A minibinder against a Cerambycidae helicase ATP-binding domain

The surface covered by the binder comprised two largely hydrophobic strands of the target, the loops at their ends and the neighbouring helices. The target was a helicase ATP-binding domain-containing protein from Cerambycidae, possibly a single domain of it, and the binder had 63 residues. All structures and binding effects described here were computed, and none was measured.

Target sequence: MLTLAELERDDKKIVEKFDVRVKDERYSKMLQTRKNLPAWNMKKDILNTINQSQVVVVSGETGCGKSTQVPQFILDEWISNYSKDSRHIEIVCTQPRRISAIGVAERVADERIENVGNTVGYQIRLESKVSSSTRLTFCTTGILLRRLEGEPTLPNVTHIIVDEVHERSEER

Starting binder: MPTEKISEAEVNRRLRAQLPGIYKDAIEDANRRADGSEILTADGSPLKIILLDPSPMSIETVE

A model of the two together, with the target as the first chain:
Amino acid sequence: MLTLAELERDDKKIVEKFDVRVKDERYSKMLQTRKNLPAWNMKKDILNTINQSQVVVVSGETGCGKSTQVPQFILDEWISNYSKDSRHIEIVCTQPRRISAIGVAERVADERIENVGNTVGYQIRLESKVSSSTRLTFCTTGILLRRLEGEPTLPNVTHIIVDEVHERSEER
Amino acid sequence: MPTEKISEAEVNRRLRAQLPGIYKDAIEDANRRADGSEILTADGSPLKIILLDPSPMSIETVE
Repeated sequence: MLTLAELERDDKKIVEKFDVRVKDERYSKMLQTRKNLPAWNMKKDILNTINQSQVVVVSGETGCGKSTQVPQFILDEWISNYSKDSRHIEIVCTQPRRISAIGVAERVADERIENVGNTVGYQIRLESKVSSSTRLTFCTTGILLRRLEGEPTLPNVTHIIVDEVHERSEER
Repeated sequence: MPTEKISEAEVNRRLRAQLPGIYKDAIEDANRRADGSEILTADGSPLKIILLDPSPMSIETVE
């Protein structure tokens, strides 16, 4: 249980480390590839809409990059604004399956030139890679539901992203 | 691209099986207050809920 002051210290370290990492040639090369994803055409509109509305639906065909890029758009906007407005962030992104939660977390960490468990992590049943520096967590829906049973308000979570929202439901 | 509006019923339909508790709480809290107030995080910021849908590219918000 981190106090607000402890969260701010960790937040500052995250921002400072990323300010250095964006100068790394590996990060720049990966970023150029990311910018070719269709989701980047919507980046400014997505961020503006999230800033103006509590509930936002972002639609895009499979392969457009929304699962890997939209969480990072939000995270990177927070990093870029931190010196002016040192608010806290915690993003929880649900995936329907364990493999997807791990795979997307690993891809995002790779795009950020980090190991999973730093800024980006995952939580699934019986396995997690998170730390006090984690601000973006990919998890299965069941993990989020269990957190809600224990803490109905999720007091430190600022963004919930529900991936694979569509008509197809689980057979019951 | 322009932001479009969707109904609460359509958002509920998309969320039905996956995360009804969080979505339901956010919508019910806003409706109960009648003043349009938002669910707030611990630091006073609105809790944001983003839904990723495999439909053709668009951005929508609840009316």

The binder's central strand, Lys48 to Pro54, initially lay between target segments Gln54 to Gly60 and Thr158 to Val165, hydrogen bonding to the backbone of both. A following binder strand paired with target Val57 and Ser59. Each trial made substitutions in the parent, the best design up to that point, and was compared with it.

1. E38K+D43Y was predicted to be tolerated, and the parent was retained. Both binder positions lay in loops. Glu38 had only grazed target Gln54, and lysine found no stable partner. Tyr43 exchanged the aspartate's marginal contact with target Arg87 for packing against target Leu4 and His88, without evident benefit.

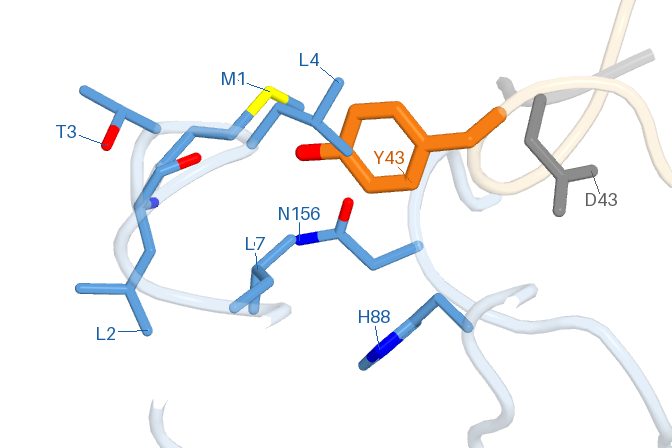
D43Y near target Leu4 and His88, with the old side chain gray, the new one orange and target residues blue. Dashes in these pictures mark polar contacts in a single prediction; the text follows the consensus of the predictions, so the two can differ.

2. S45D+S58T ranked level with the parent and was not kept. In a binder loop, Asp45 turned the serine's hydrogen bond to target Arg87 into a salt bridge. Thr58 preserved the strand pairing with target Ser59 and added a hydrogen bond to it. Such polar gains may do little more than repay the cost of displacing water.

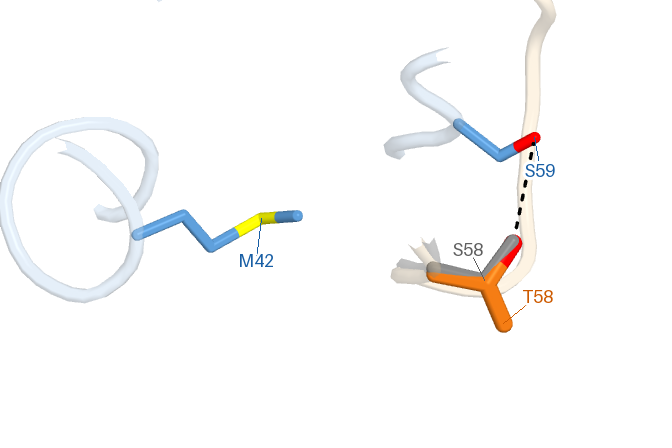
S58T beside target Met42 and Ser59.

3. I50N+I59R was predicted to be severely damaging and was discarded. Binder Ile50, on the central strand, had packed against target Ile50, His159 and Ile161, and binder Ile59 against Met42, Asp45, Ile46 and Thr49 of a target helix. The variant could not be placed reliably on the target. Polar groups probably suited these largely hydrophobic sites poorly, although either substitution could have been responsible.

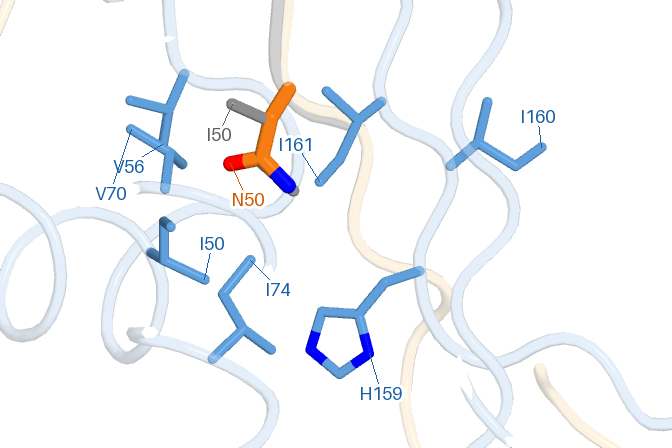
I50N among target Ile50, His159 and Ile161.

4. P54F left the ranking essentially unchanged, so the parent stood. At the end of the binder's central strand, phenylalanine kept the proline's contact with target His166 and also reached target Glu61 and Thr62. These polar loop residues apparently had room for an aromatic ring but offered it little reward.

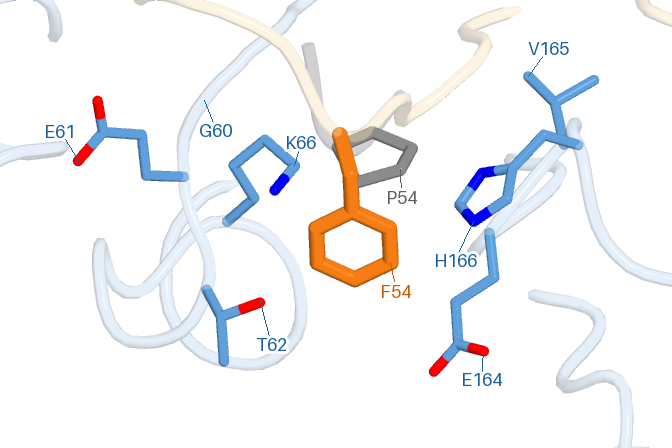
P54F near target Glu61, Thr62 and His166.

5. L19I+K48H was predicted to be neutral and was not adopted. The change of branching at binder loop position 19 moved its contact from target Val162 to Thr141. His48 reproduced the lysine's strand pairing, its hydrogen bonds to the backbone of target Ile50 and Ser53, and its packing on target Ile50 and His159. Lysine itself therefore seemed dispensable.

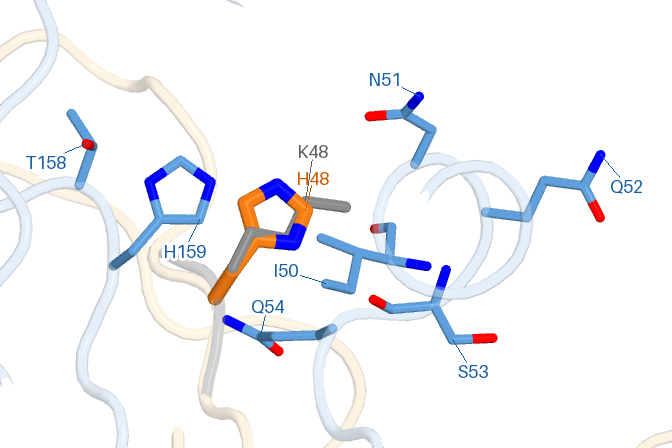
K48H beside target Ile50, Ser53, Thr158 and His159.

6. T41H ranked alongside the parent, which remained in place. Histidine rested on target Thr158 as threonine had, suggesting that this binder loop position could accept polar side chains of different sizes.

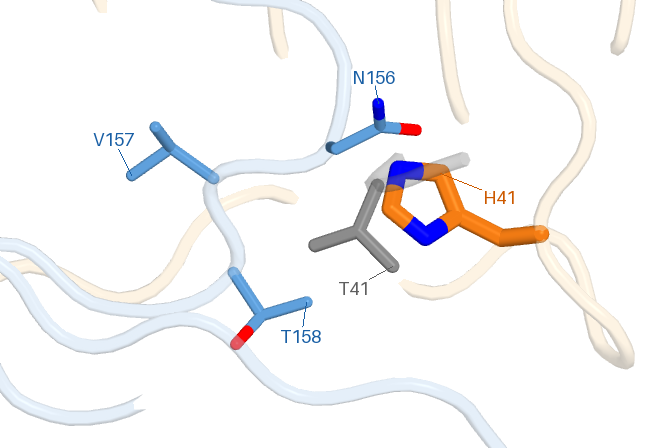
T41H near target Thr158, with the old binder laid onto the new pose.

7. I22V+E38K made no appreciable difference to predicted binding and was dropped. On a binder strand, Ile22 had lacked a persistent target contact, and the shorter valine merely brushed target Leu145. Lys38 this time packed against target Gln54. As in trial 1, reversing the charge at this peripheral position appeared to matter little.

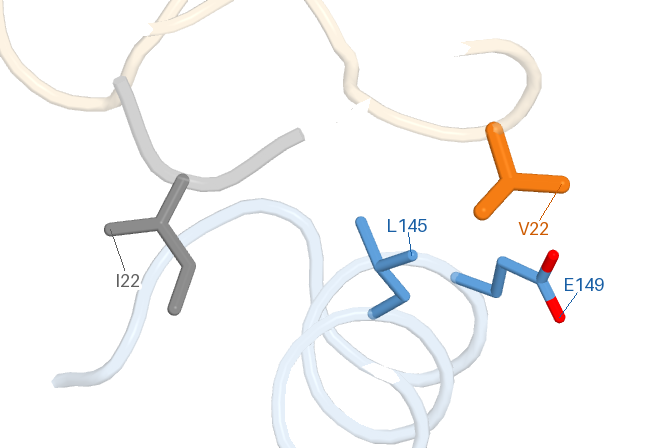
I22V near target Leu145 and Glu149, with the old binder laid onto the new pose.

8. I27A+L51K was predicted to bind more weakly and was rejected. Binder Ile27, in a loop, had no lasting target contact, whereas binder Leu51 paired with the backbone of target Val56 and Val58 and packed among target Val57, Val162 and Val165. No dependable pose emerged for the variant. A charge among these valines was the likelier cause, though the alanine might also have disturbed the binder's fold.

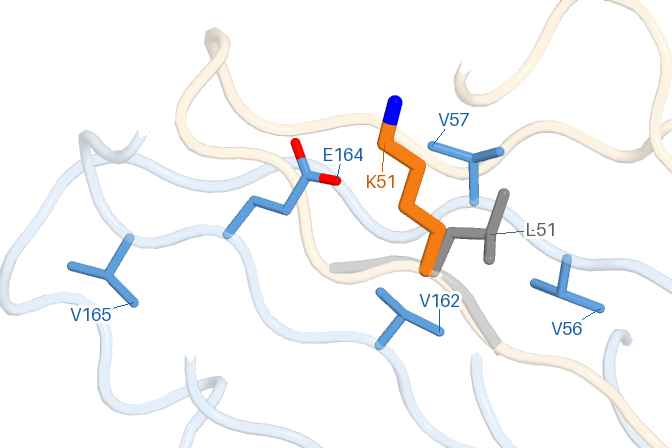
L51K among target Val57, Val162 and Val165.

9. P54D+T61V was predicted to be advantageous and became the parent. Binder Asp54 replaced the proline's packing on target His166 with a salt bridge to target Lys66, while binder Val61 touched target Ser53 much as threonine had. Binder Asp53 and Gln18 also gained hydrogen bonds, to target His166 and the Glu167 backbone respectively. Charge complementarity was a plausible explanation, but neither substitution was tested alone.

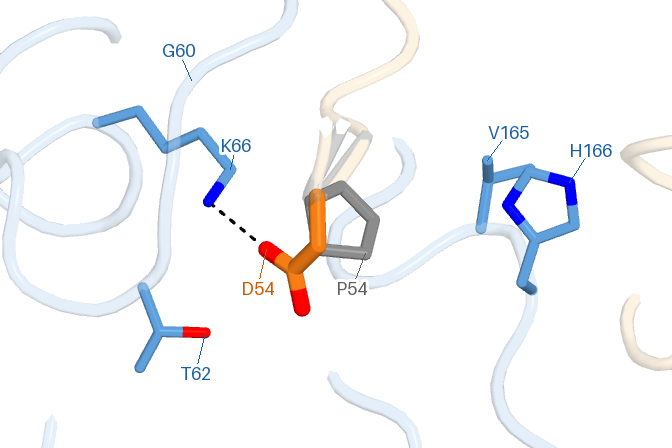
P54D beside target Lys66 and His166.

10. R33W ranked lower and was not carried forward. From a binder strand, Arg33 had hydrogen bonded to the backbone of target Leu154 and Val157 and packed against target Pro155. Tryptophan held no stable target contact. In this parent, the rigid ring presumably could not replace a flexible donor reaching into the target loop.

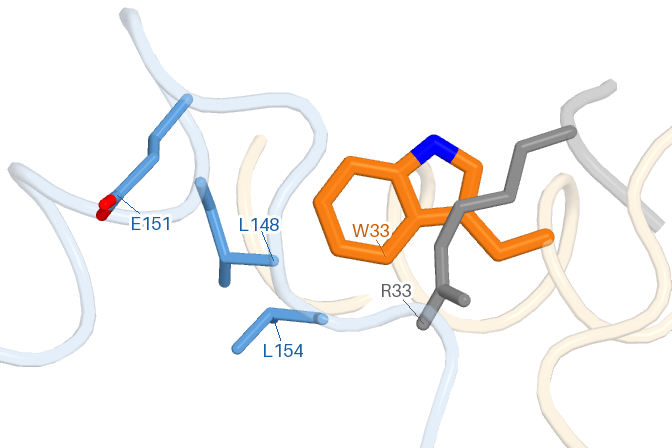
R33W near target Leu148, Glu151 and Leu154, with the old binder laid onto the new pose.

11. D53N+I59H was predicted to be damaging, and the parent was kept. Binder Asn53 preserved the central strand's pairing with target Val58 and Gly60 but lost the aspartate's hydrogen bond to target His166. Binder His59 gained a hydrogen bond to target Thr49 while giving up the isoleucine's packing on target Ile46. Either loss might have accounted for the decline.

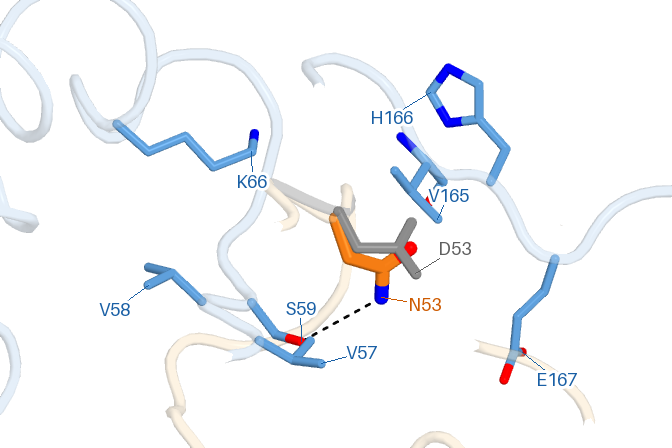
D53N near target Val58, Ser59, Val165 and His166.

12. Q18M+I50L was predicted to bind more weakly and was set aside. In the binder's helix, Met18 traded the glutamine's hydrogen bonds to the backbone of target Asp163 and Glu167 for packing on target Val162 and Val165. Binder Leu50 kept its strand pairing but touched target Ile74 instead of His159. Leucine may have fitted less well, since β-branched isoleucine generally suits strands better, but the two effects were not separated.

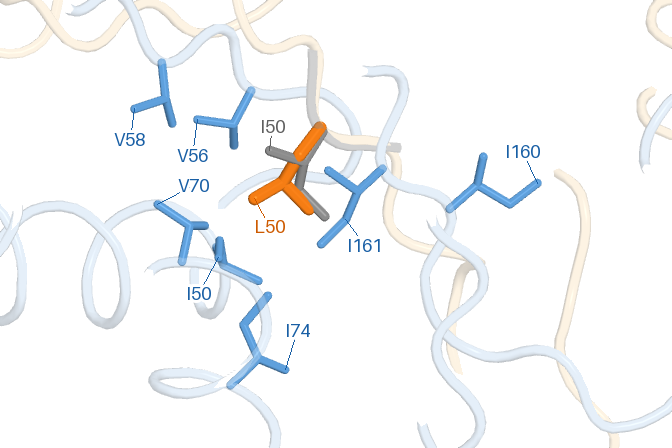
I50L among target Ile50, Ile74 and Ile161.

13. Q18V+M57L ranked below the parent and was discarded. Binder Val18 also gave up the glutamine's hydrogen bonds, packing instead on target Val162, Val165 and Arg168. Binder Leu57, in a loop, retained the methionine's contacts with target Met42 and Gly60. Together with trial 12, this suggested that hydrophobic packing from position 18 was unhelpful, although each trial included a second substitution.

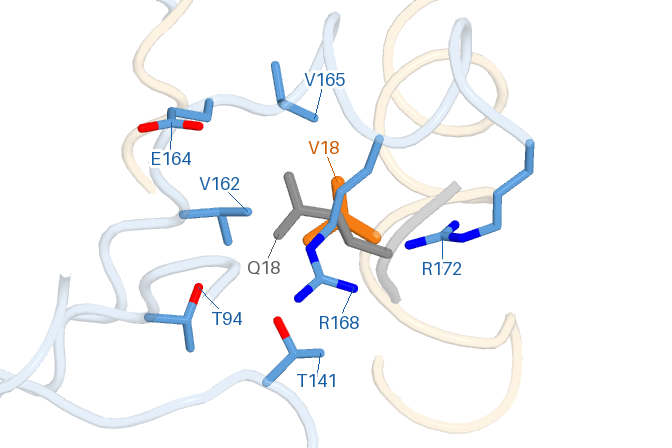
Q18V near target Val162, Val165 and Arg168.

14. Q18G+D53S was predicted to bind more tightly and replaced the parent. Binder Gly18 also lost the glutamine's hydrogen bonds and only grazed target Leu145, so those bonds were apparently not essential. Binder Ser53 kept the strand pairing, packed on target Ser59 and hydrogen bonded to the backbone of target His166. The binder's helix gained contacts with target Glu167 and Ser169. Smaller residues may have eased crowding around this target loop, though the gain belonged to the pair.

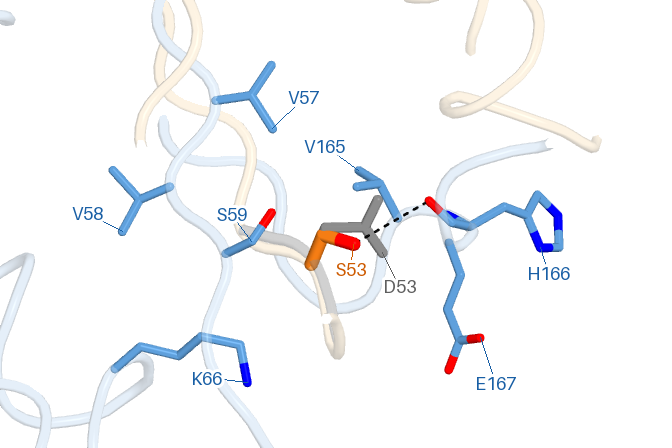
D53S near target Ser59, His166 and Glu167.

15. L47V+I50W ranked far lower and was rejected. Just before the binder's central strand, Val47 lost the leucine's packing on target Val157 and Thr158. Binder Trp50 reached further than isoleucine, to target Ile46, Val56, Val58 and Ile74, but the pose shifted and the binder's helix lost its contacts with target Ser169. The ring may have overfilled its site, with the shortened residue 47 possibly adding to the harm.

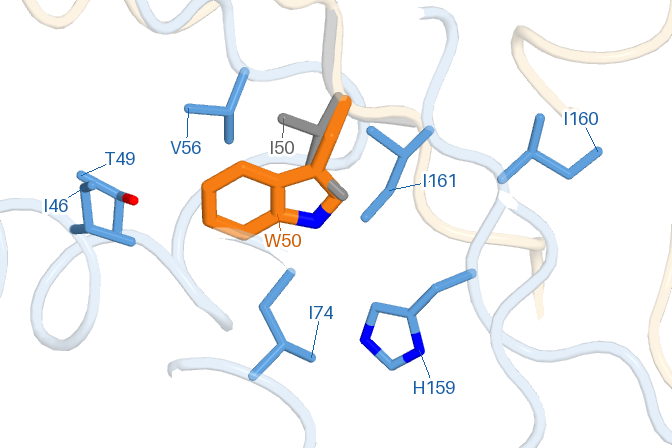
I50W among target Ile46, Val56, Ile74 and Ile161.

16. K24Y was predicted to be strongly advantageous and became the parent. Lys24, on a binder strand, had made no persistent contact, whereas tyrosine packed against target Val55. Binder Leu19 also gained packing on target Leu144, Ile160 and Val162, although some contacts of the binder's helix were lost. The single substitution accounted for the gain, plausibly by covering a hydrophobic side chain and helping the nearby binder loop to settle.

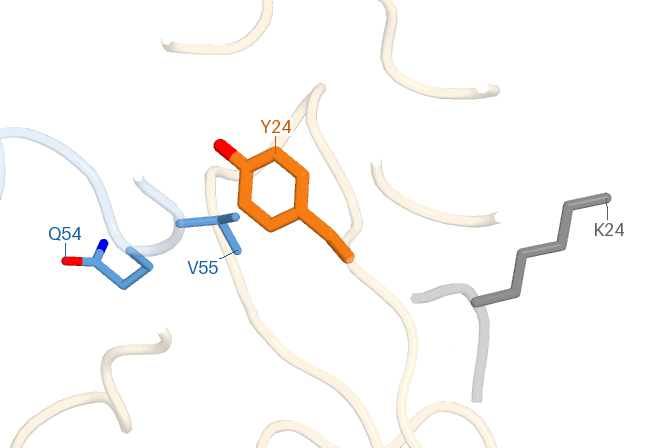
K24Y beside target Gln54 and Val55, with the old binder laid onto the new pose.

17. S7I+S53M was predicted to bind much more weakly and was not retained. Binder loop position 7 had no stable target contact with either residue. Binder Met53 lost the serine's hydrogen bond, in this parent to the backbone of target Val165, and packed against target Val57, Ser59 and Val165. The pose shifted, and binder Leu19 left target Ile160 and Val162. Excess bulk at position 53 was the more likely cause.

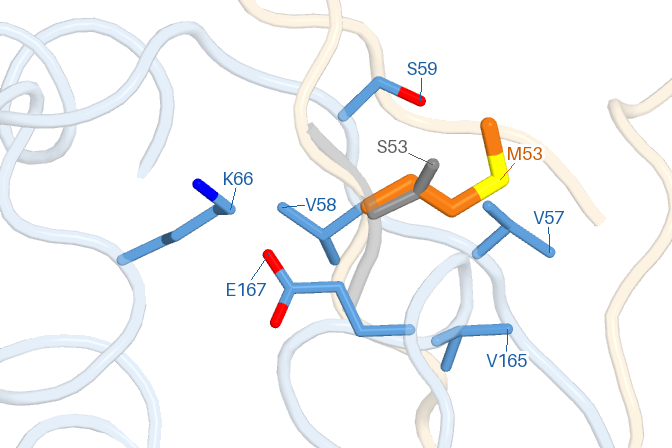
S53M among target Val57, Ser59 and Val165.

18. R33A was predicted to be tolerated, leaving the parent unchanged. Binder Arg33 now only skimmed target Pro152 and Thr153, and alanine made no lasting contact. The contrast with trial 10 may have reflected either the arginine's reduced role in this parent or a specific penalty for tryptophan's bulk.

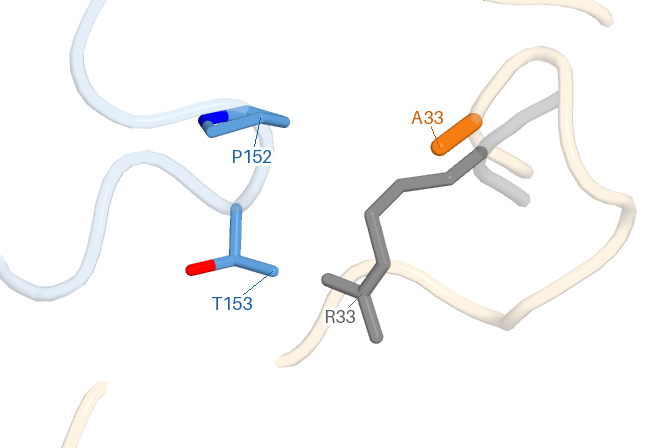
R33A near target Pro152 and Thr153.

19. I6H+L52F ranked far below the parent and was discarded. Binder His6 still touched target Val57, as isoleucine had, but placed a polar ring against it. On the central strand, Phe52 kept the leucine's packing on target Val58, Lys66, Ile161 and Asp163 and added Val70, yet lost its backbone hydrogen bonds to target Glu164 and Val165. The larger side chain may have pried the strands apart, although His6 could have contributed.

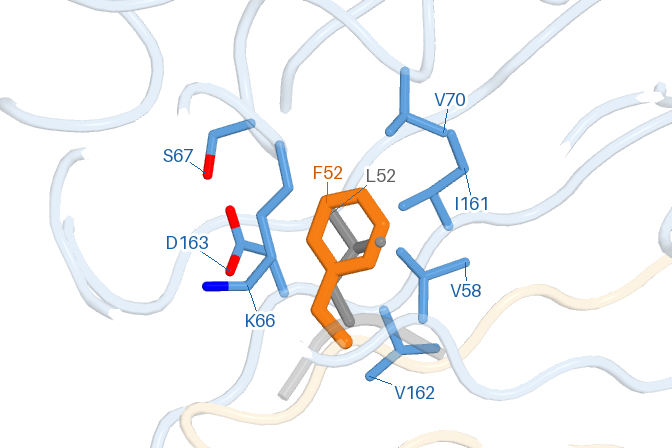
L52F among target Val58, Lys66, Val70 and Ile161.

The best design overall came from trial 16 and carried Q18G+K24Y+D53S+P54D+T61V. It ranked far above the starting binder, and its interface was predicted with confidence.

Final binder: MPTEKISEAEVNRRLRAGLPGIYYDAIEDANRRADGSEILTADGSPLKIILLSDSPMSIEVVE

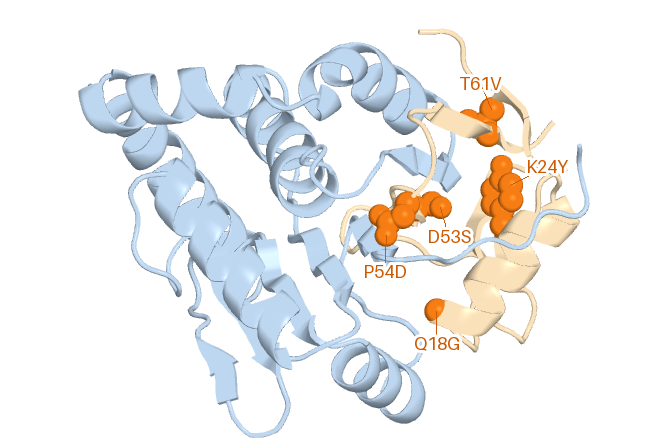
The final complex, with the target pale blue, the binder pale orange and the side chains that differ from the start shown as orange spheres.

Taken together, the predictions favored a binder strand paired along both edges, with target Gln54 to Gly60 on one side and Thr158 to Val165 on the other. Its core was aliphatic: binder Ile50 against target Ile50 and Ile161, binder Leu51 among target Val57, Val162 and Val165, and binder Leu52 against target Val58 and Ile161. On the flanks, binder Leu47 covered target Val157 and Ile160, and binder Ile59 met target Met42 and Ile46. The favored design also had a small polar residue at binder position 53, an acid at 54 facing target Lys66, and glycine at 18. These preferences came from paired substitutions, whereas the benefit of tyrosine at 24, against target Val55, was isolated.

The predictions argued against polar or charged residues at binder positions 50, 51 and 59, aromatic rings at 50 and 52, and a long side chain at 53, again on the evidence of pairs. Tryptophan at 33 was unfavorable on its own. Binder positions 38, 41, 43, 45, 48 and 58 accepted the alternatives tried without gain, and additional contacts generally did not help where they came with a shifted pose or lost strand pairing.